# Nanobody substitutions against an Onchocercidae MAM domain-containing protein

The site on this MAM domain-containing protein from Onchocercidae poses a problem of mixed chemistry. Tryptophans and aliphatic side chains lie beside acidic residues and loops rich in serine and asparagine, so a binder must meet oily and polar surfaces at once. All structures and outcomes here are computed predictions, and none comes from an experiment.

Target sequence, possibly a single domain of the protein: MEEEKYEERRATLSFSYWRSNNISKLDVCIAQQNAFICTYTAPDIVGNELRWIKQKITLSNNLLTPFKIVFRARNIHTPSDIVAVDEIEYSNYPPKAFSSSVCFI

Starting nanobody (VHH), 116 residues: QVQLQESGGGLVQPGGSLRLSCAASGDISKFPALGWYRQSPGKQRELVATILGKDHAVHVYSVKGRFTISRENAKNAWYLQMNSLKPEDTGVYYCHALTSGKRDSWGQGTQVTVSS

Modelled complex:
């Protein structure tokens, strides 16, 4: 019971992403107290189908200290190297939806 | 190779509107990305707006709420509606497509000038 309530206070980050290829990479990172730690990297695309993927991750960092969530695109060299992120929602407890558009090309 | 041709550029006063069109020589319905880029004087070419996949439009922050990208598969065309134009929007606007073979296609550009 207490662990369930404790886990319900964990922050979650929901977002949609779209990538044009496996050369470009998408990381989700936390910048906090001079630390920069990437906790998620989008997996390689399987097959040739390019689509928007909805992803939800749990933030396990200390959330009582100010922090920034950073969506980082790597290996963007040409206009064909596209990484886009959208529908970003942050929820601490209970879930609240905030939508925004972020595009790194 | 798909060929792209822009139209609809011109001279307009601040606060005015223009609609850019990109006509493609072939079927665009399965292109992974359709976009508009611009190059302002003294700057590198930059993204303005793109449709990723079937109908997911993304606009850069500086144009959000003023510009709208749209597509018309039946005409092999996509558009950029530009409202509330500012002098900072001046530049050459290029349409772009990532084709089904994941190759870039670019138009030759159309000039947009926002000036009093």
């Amino acid at each position: 019971m207490e662990e369930e309530k404790y886990e319900e206070r964990r922050a979650t980050l929901s977002f949609s992403y779209w990538r044009s290829n496996n050369i470009s990479k998408l990381d989700v990172c936390i910048a906090q107290q001079n630390a920069f730690i990437c906790t998620y990297t989008a997996p390689d695309i399987v097959g040739n189908e390019l689509r928007w993927i909805k992803q939800k991750i749990t933030l396990s960092n200390n959330l009582l200290t100010p922090f920034k969530i950073v969506f980082r695109a790597r290996n963007i060299h040409t206009p064909s190297d596209i990484v886009a992120v959208d529908e970003i929602e942050y929820s601490n407890y209970p879930p609240k939806a905030f939508s925004s558009s972020v595009c790194f090309i | 190779q798909v060929q792209l041709q822009e139209s609809g550029g011109g001279l307009v006063q601040p606060g005015g509107s223009l609609r850019l069109s990109c006509a493609a020589s072939g079927d665009i319905s399965k292109f992974p990305a359709l976009g508009w880029y611009r190059q302002s004087p003294g700057k590198q070419r930059e993204l303005v707006a793109t449709i990723l996949g079937k109908d997911h439009a993304v606009h850069v922050y500086s144009v959000k709420g003023r510009f709208t990208i749209s597509r018309e598969n039946a005409k092999n065309a996509w558009y950029l509606q530009m409202n509330s134009l500012k002098p900072e929007d001046t530049g050459v606007y290029y349409c772009h497509a990532l084709t089904s073979g994941k190759r870039d296609s670019w138009g030759q550009g159309t000039q947009v000038t926002v000036s009093s």

Numbering is sequential along each chain and follows no antibody scheme. In the starting model, the binder's CDR1 lay against target W18 and L50, and CDR2 met target W18, W52, I82 and D86. CDR3 reached target L50 and S80. Every substitution was made in the binder, starting from the current lead, the best design up to that point.

## 1. H56R/V58F

The calculation favored H56R/V58F over the starting design. In CDR2, H56 had hydrogen-bonded to target W52 and D86. R56 still lay against the tryptophan and formed salt bridges with both D86 and E87, as suits a long, positive side chain. V58 had touched only target W52, whereas the larger F58 also reached D86, V102 and C103. Either change could account for the gain, and both were carried forward.

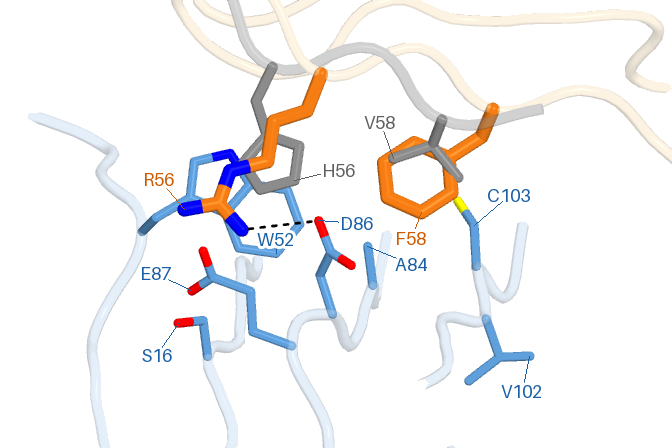
H56R/V58F near target W52, D86, E87 and C103, with old side chains in gray, new ones in orange and target residues in blue. Throughout, dashed lines are the polar contacts of just the one model drawn; only those that persist from model to model count as bonds in the text.

## 2. G53L/K102N

G53L/K102N was far inferior to the current lead by the score. G53 in CDR2 had only grazed target W18 and W52. L53 packed against W18 and took over the backbone hydrogen bond to target W52 from binder L52, which also lost target I82. In CDR3, K102 had rested on target N48 and L50, but the shorter N102 merely brushed S20 and L50. Both the disturbance of L52 and the lost reach may have contributed.

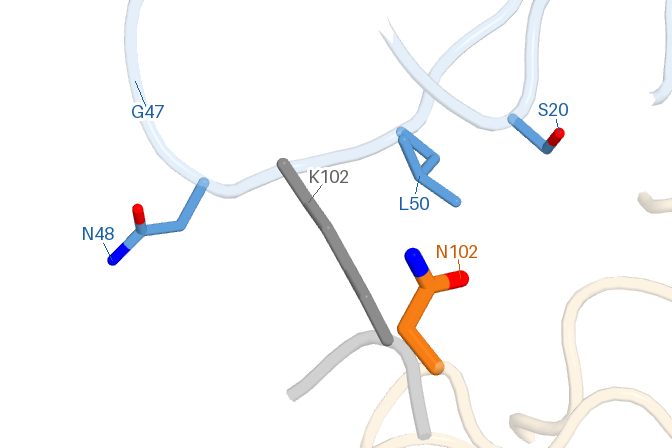
K102N beside target S20, N48 and L50.

## 3. L52M/F58R

With L52M/F58R, the design was strongly disfavored by the calculation. The pose shifted. M52 retained the leucine's packing on target W18, W52 and I82 and added A84, but lacked its backbone hydrogen bond. R58 gained a salt bridge to target D86 and a hydrogen bond to the V85 backbone, while giving up the ring's contacts with W52, V102 and C103. The new polar interactions apparently did not make up for these losses.

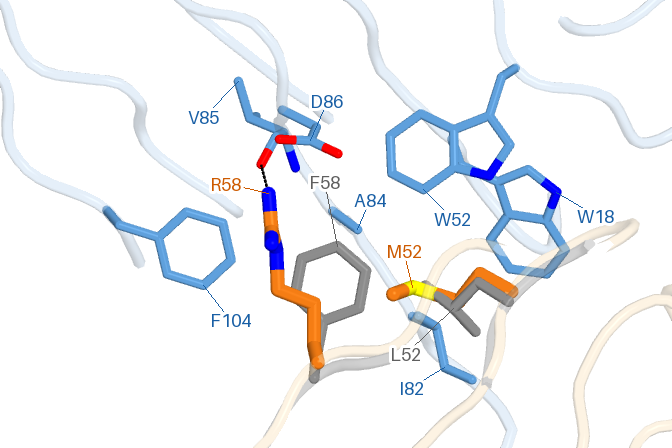
L52M/F58R among target W18, W52, I82, V85 and D86.

## 4. L52K/G53W

The score placed L52K/G53W far below the current lead. No reliable pose was obtained, so the new contacts could not be read. Lysine brought a charge where leucine had nestled among target W18, W52 and I82, and tryptophan added great bulk in place of glycine. Either could plausibly have disrupted the fit of CDR2.

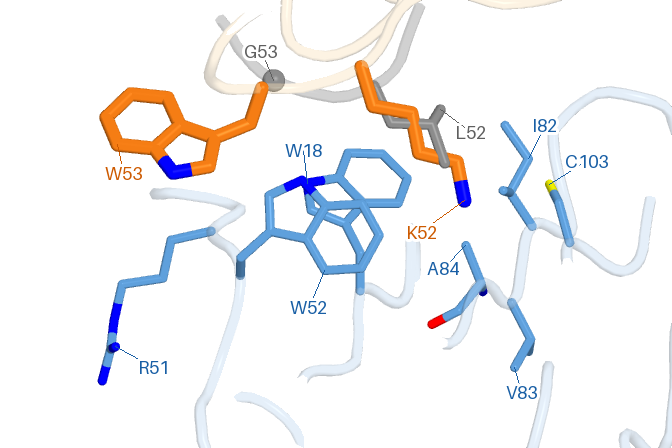
L52K/G53W laid onto the earlier design's pose, near target W18, W52 and I82.

## 5. P32A

P32A, in CDR1, proved superior by the score and became the current lead. Proline had contacted target W18 and L50, and alanine kept only L50. However, binder A33 now settled against W18, and binder L98 gained L50. Removing the rigid proline ring may have let neighboring residues approach this hydrophobic surface more closely.

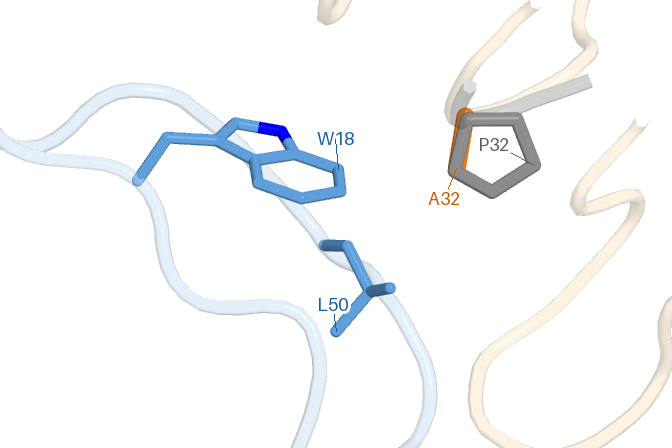
P32A beside target W18 and L50.

## 6. G101I/D104E

G101I/D104E was favored by the calculation, and both CDR3 substitutions were retained. Glycine had scarcely met target N48. I101 packed against target N21, I45, N48 and L50 and made a backbone-to-backbone hydrogen bond with N48, giving the loop's aliphatic residues a nonpolar partner. D104 had only a marginal contact with target S80 in the preceding model, whereas the longer E104 hydrogen-bonded to it. Binder Y37 also gained S80, and binder S100 gained N48. The isoleucine made the larger structural difference, although its effect was not isolated.

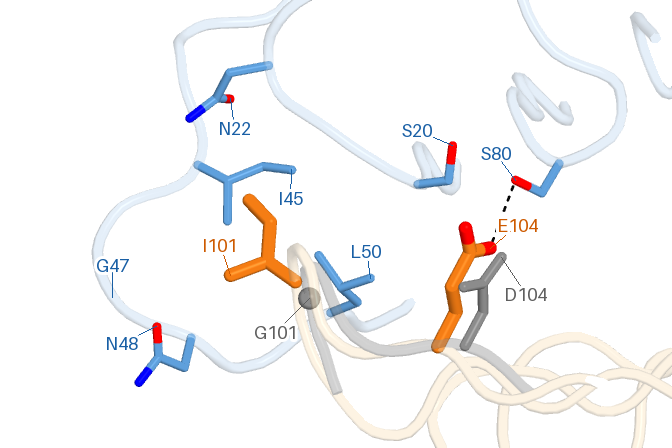
G101I/D104E with target I45, N48, L50 and S80.

## 7. F58V/I101V

F58V/I101V came out inferior by the score. F58 had been resting on target W52 and C103, but valine found no lasting contact. V101 preserved the backbone bond to target N48 and the packing on N48 and L50, yet no longer reached N21 or I45. Both replacements remained hydrophobic, which suggests that size mattered at one or both positions.

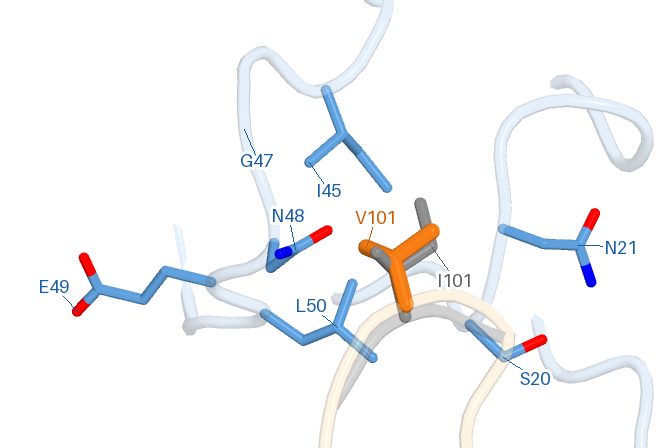
I101V near target N21, I45, N48 and L50.

## 8. L52W/I101F

The calculation heavily disfavored L52W/I101F. The binder's new tryptophan touched target W18, W52 and A84 but lost I82 and the backbone hydrogen bond. Binder F58 also came away from target W52, and binder S100 from N48. F101 kept all the isoleucine's contacts and added target N22. Crowding in CDR2 therefore seemed the likelier cause, though the phenylalanine could not be cleared.

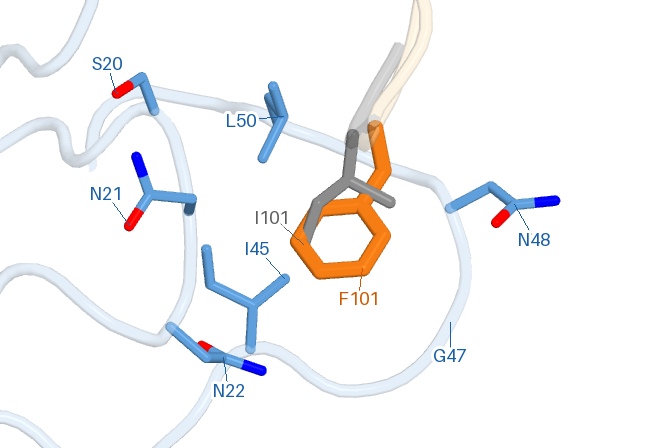
I101F among target N21, N22, I45, N48 and L50.

## 9. L52G/E104K

For L52G/E104K, the score was much inferior to that of the current lead. Glycine kept none of the leucine's steady contacts, and binder L98 also lost target W18 and L50. K104 still touched target S80, but its hydrogen bond went to T78. Binder L47 picked up target I82. The loss of hydrophobic packing was a plausible explanation, with the cost of the charge reversal unresolved.

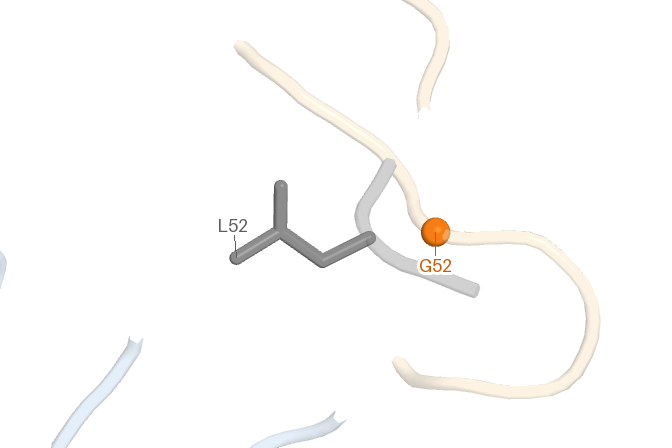
L52G with the old binder laid onto the new pose, where no target residue is close enough to be drawn.

## 10. L52V

On its own, L52V was disfavored by the calculation. Valine held on to target W18 and W52, including the backbone hydrogen bond, but fell short of I82. Binder Y37 and S100 also lost their packing on target S80 and N48, respectively. Leucine's extra carbon probably helped it span the surface from the tryptophans to the isoleucine.

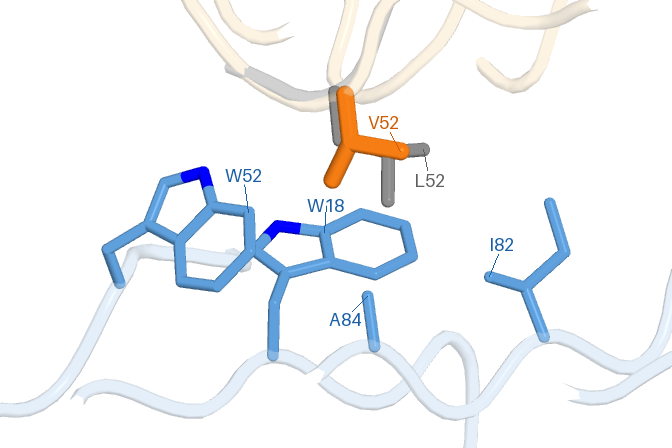
L52V facing target W18, W52 and I82.

## 11. L52N/I101L

L52N/I101L ranked far below the current lead by the score. The model gave no trustworthy placement of the binder. Asparagine resembles leucine in shape, but its polar amide would be a poor match for target W18, W52 and I82. That seemed a more drastic change than swapping isomers at binder position 101, although the two could not be separated.

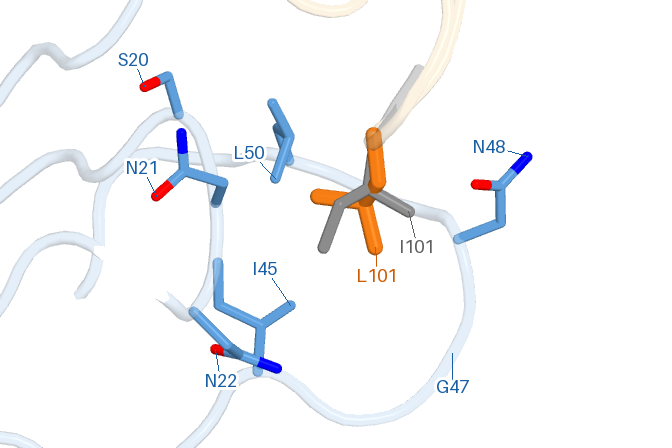
I101L with target N21, I45, N48 and L50.

## 12. F58Q

The single substitution F58Q was strongly disfavored by the calculation. Glutamine kept contact with target C103 but lost W52, while binder H96 gained target S80. This isolated the value of F58, probably an aromatic ring packed against tryptophan. The contacts did not explain why the penalty exceeded that of design 7, where valine held neither partner.

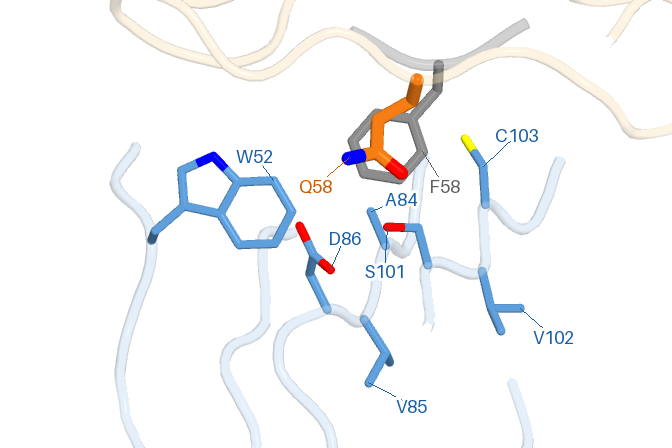
F58Q near target W52 and C103.

## 13. A33R/L52I

By the score, A33R/L52I was inferior to the current lead. R33 in CDR1 kept the alanine's contact with target W18, added I82 and hydrogen-bonded to the S80 backbone. I52 behaved like the earlier valine: it retained both target tryptophans and the backbone bond but lost I82, and the Y37 and S100 packing of the binder again disappeared. Since isoleucine is as large as leucine, the position of the branch may have mattered. The arginine's own effect remained unknown.

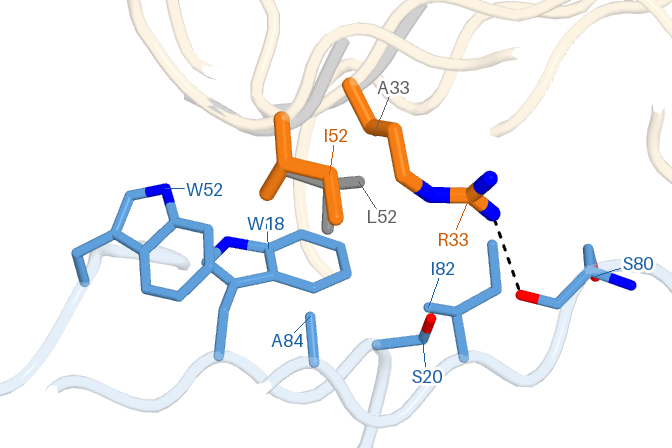
A33R/L52I with target W18, W52, S80 and I82.

## 14. L98E

The calculation disfavored L98E by a wide margin. This CDR3 leucine had covered target W18, S20 and L50, whereas glutamate touched only L50. Nearby contacts rearranged: binder A32 replaced A33 on target W18, binder I101 lost target N21, and binder S100 traded packing on N48 for a backbone bond with L50. A carboxylate is costly to strip of water, and this largely nonpolar patch probably offered little in return.

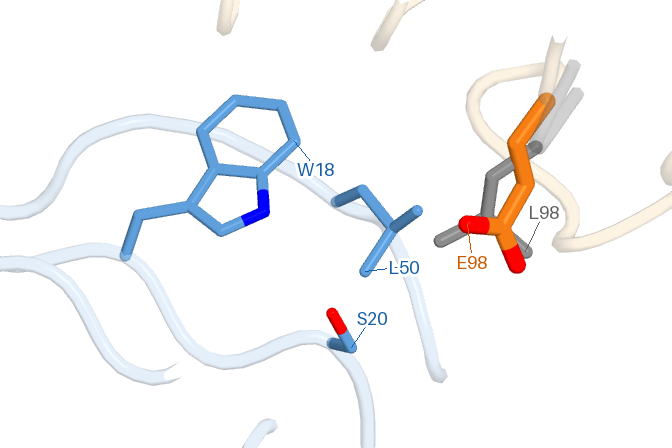
L98E against target W18, S20 and L50.

## 15. R56H/F58T

R56H/F58T was also judged inferior by the score. Histidine stayed against target W52, but a hydrogen bond to D86 replaced the salt bridges with D86 and E87. Threonine, like valine before it, made no persistent contact, and binder L98 lost target W18. The result was consistent with design 1, but again did not separate charge pairing from aromatic packing.

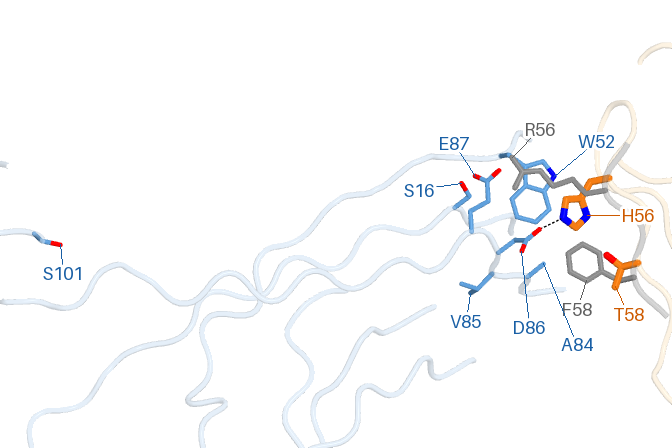
R56H/F58T near target W52, D86 and E87.

## 16. E104I

E104I left the score essentially unchanged, and the current lead was kept. Isoleucine only skimmed target S80, to which glutamate had hydrogen-bonded. Binder H96 formed a hydrogen bond to S80 instead, perhaps compensating. Binder Y37 and S100 lost their packing here too, which suggests that those contacts were not the main cause of the declines in designs 10 and 13.

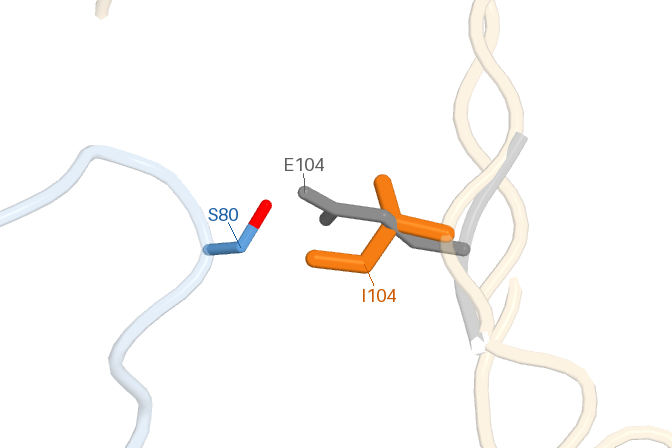
E104I beside target S80.

## The final design and what the target wants

The best design overall was design 6, carrying P32A/H56R/V58F/G101I/D104E. The calculation strongly favored it over the starting nanobody, and its interface was predicted with confidence. Beyond the CDRs, framework Y37 met target P79 and S80, while framework L47 and V60 rested on target I105.

Final sequence: QVQLQESGGGLVQPGGSLRLSCAASGDISKFAALGWYRQSPGKQRELVATILGKDRAFHVYSVKGRFTISRENAKNAWYLQMNSLKPEDTGVYYCHALTSIKRESWGQGTQVTVSS

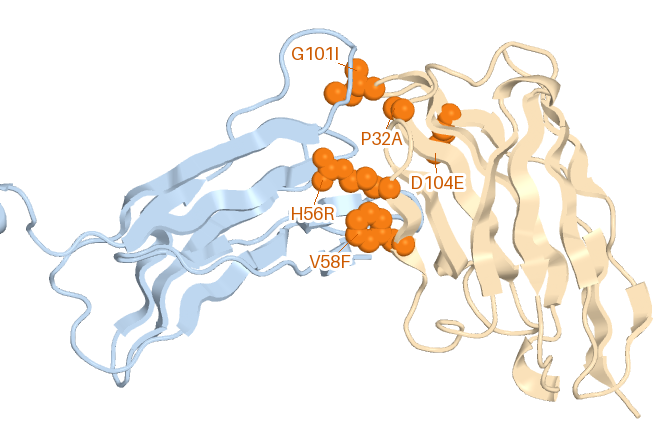
The whole final complex, with the target in pale blue, the binder in pale orange and side chains that differ from the start as orange spheres.

The predictions favor closely fitted hydrophobic side chains around the target's two tryptophans. The clearest single-substitution evidence supports binder L52 across target W18, W52 and I82, binder F58 against W52 and C103, and binder L98 over W18 and L50. At binder position 32, alanine is preferred to proline.

With support only from paired substitutions, the predictions also favor arginine at binder position 56, facing target D86 and E87, and isoleucine at 101, reaching target N21, I45, N48 and L50. Position 104 appears more tolerant, accepting glutamate or isoleucine.

The calculations argue against polar or charged residues at binder positions 52, 58 and 98, and against shortening the side chain at 52 or 58. Larger or differently branched residues at 52, and bulk at neighboring G53, also appeared only in disfavored designs. Added contacts did not improve predicted binding when they came at the expense of this hydrophobic core.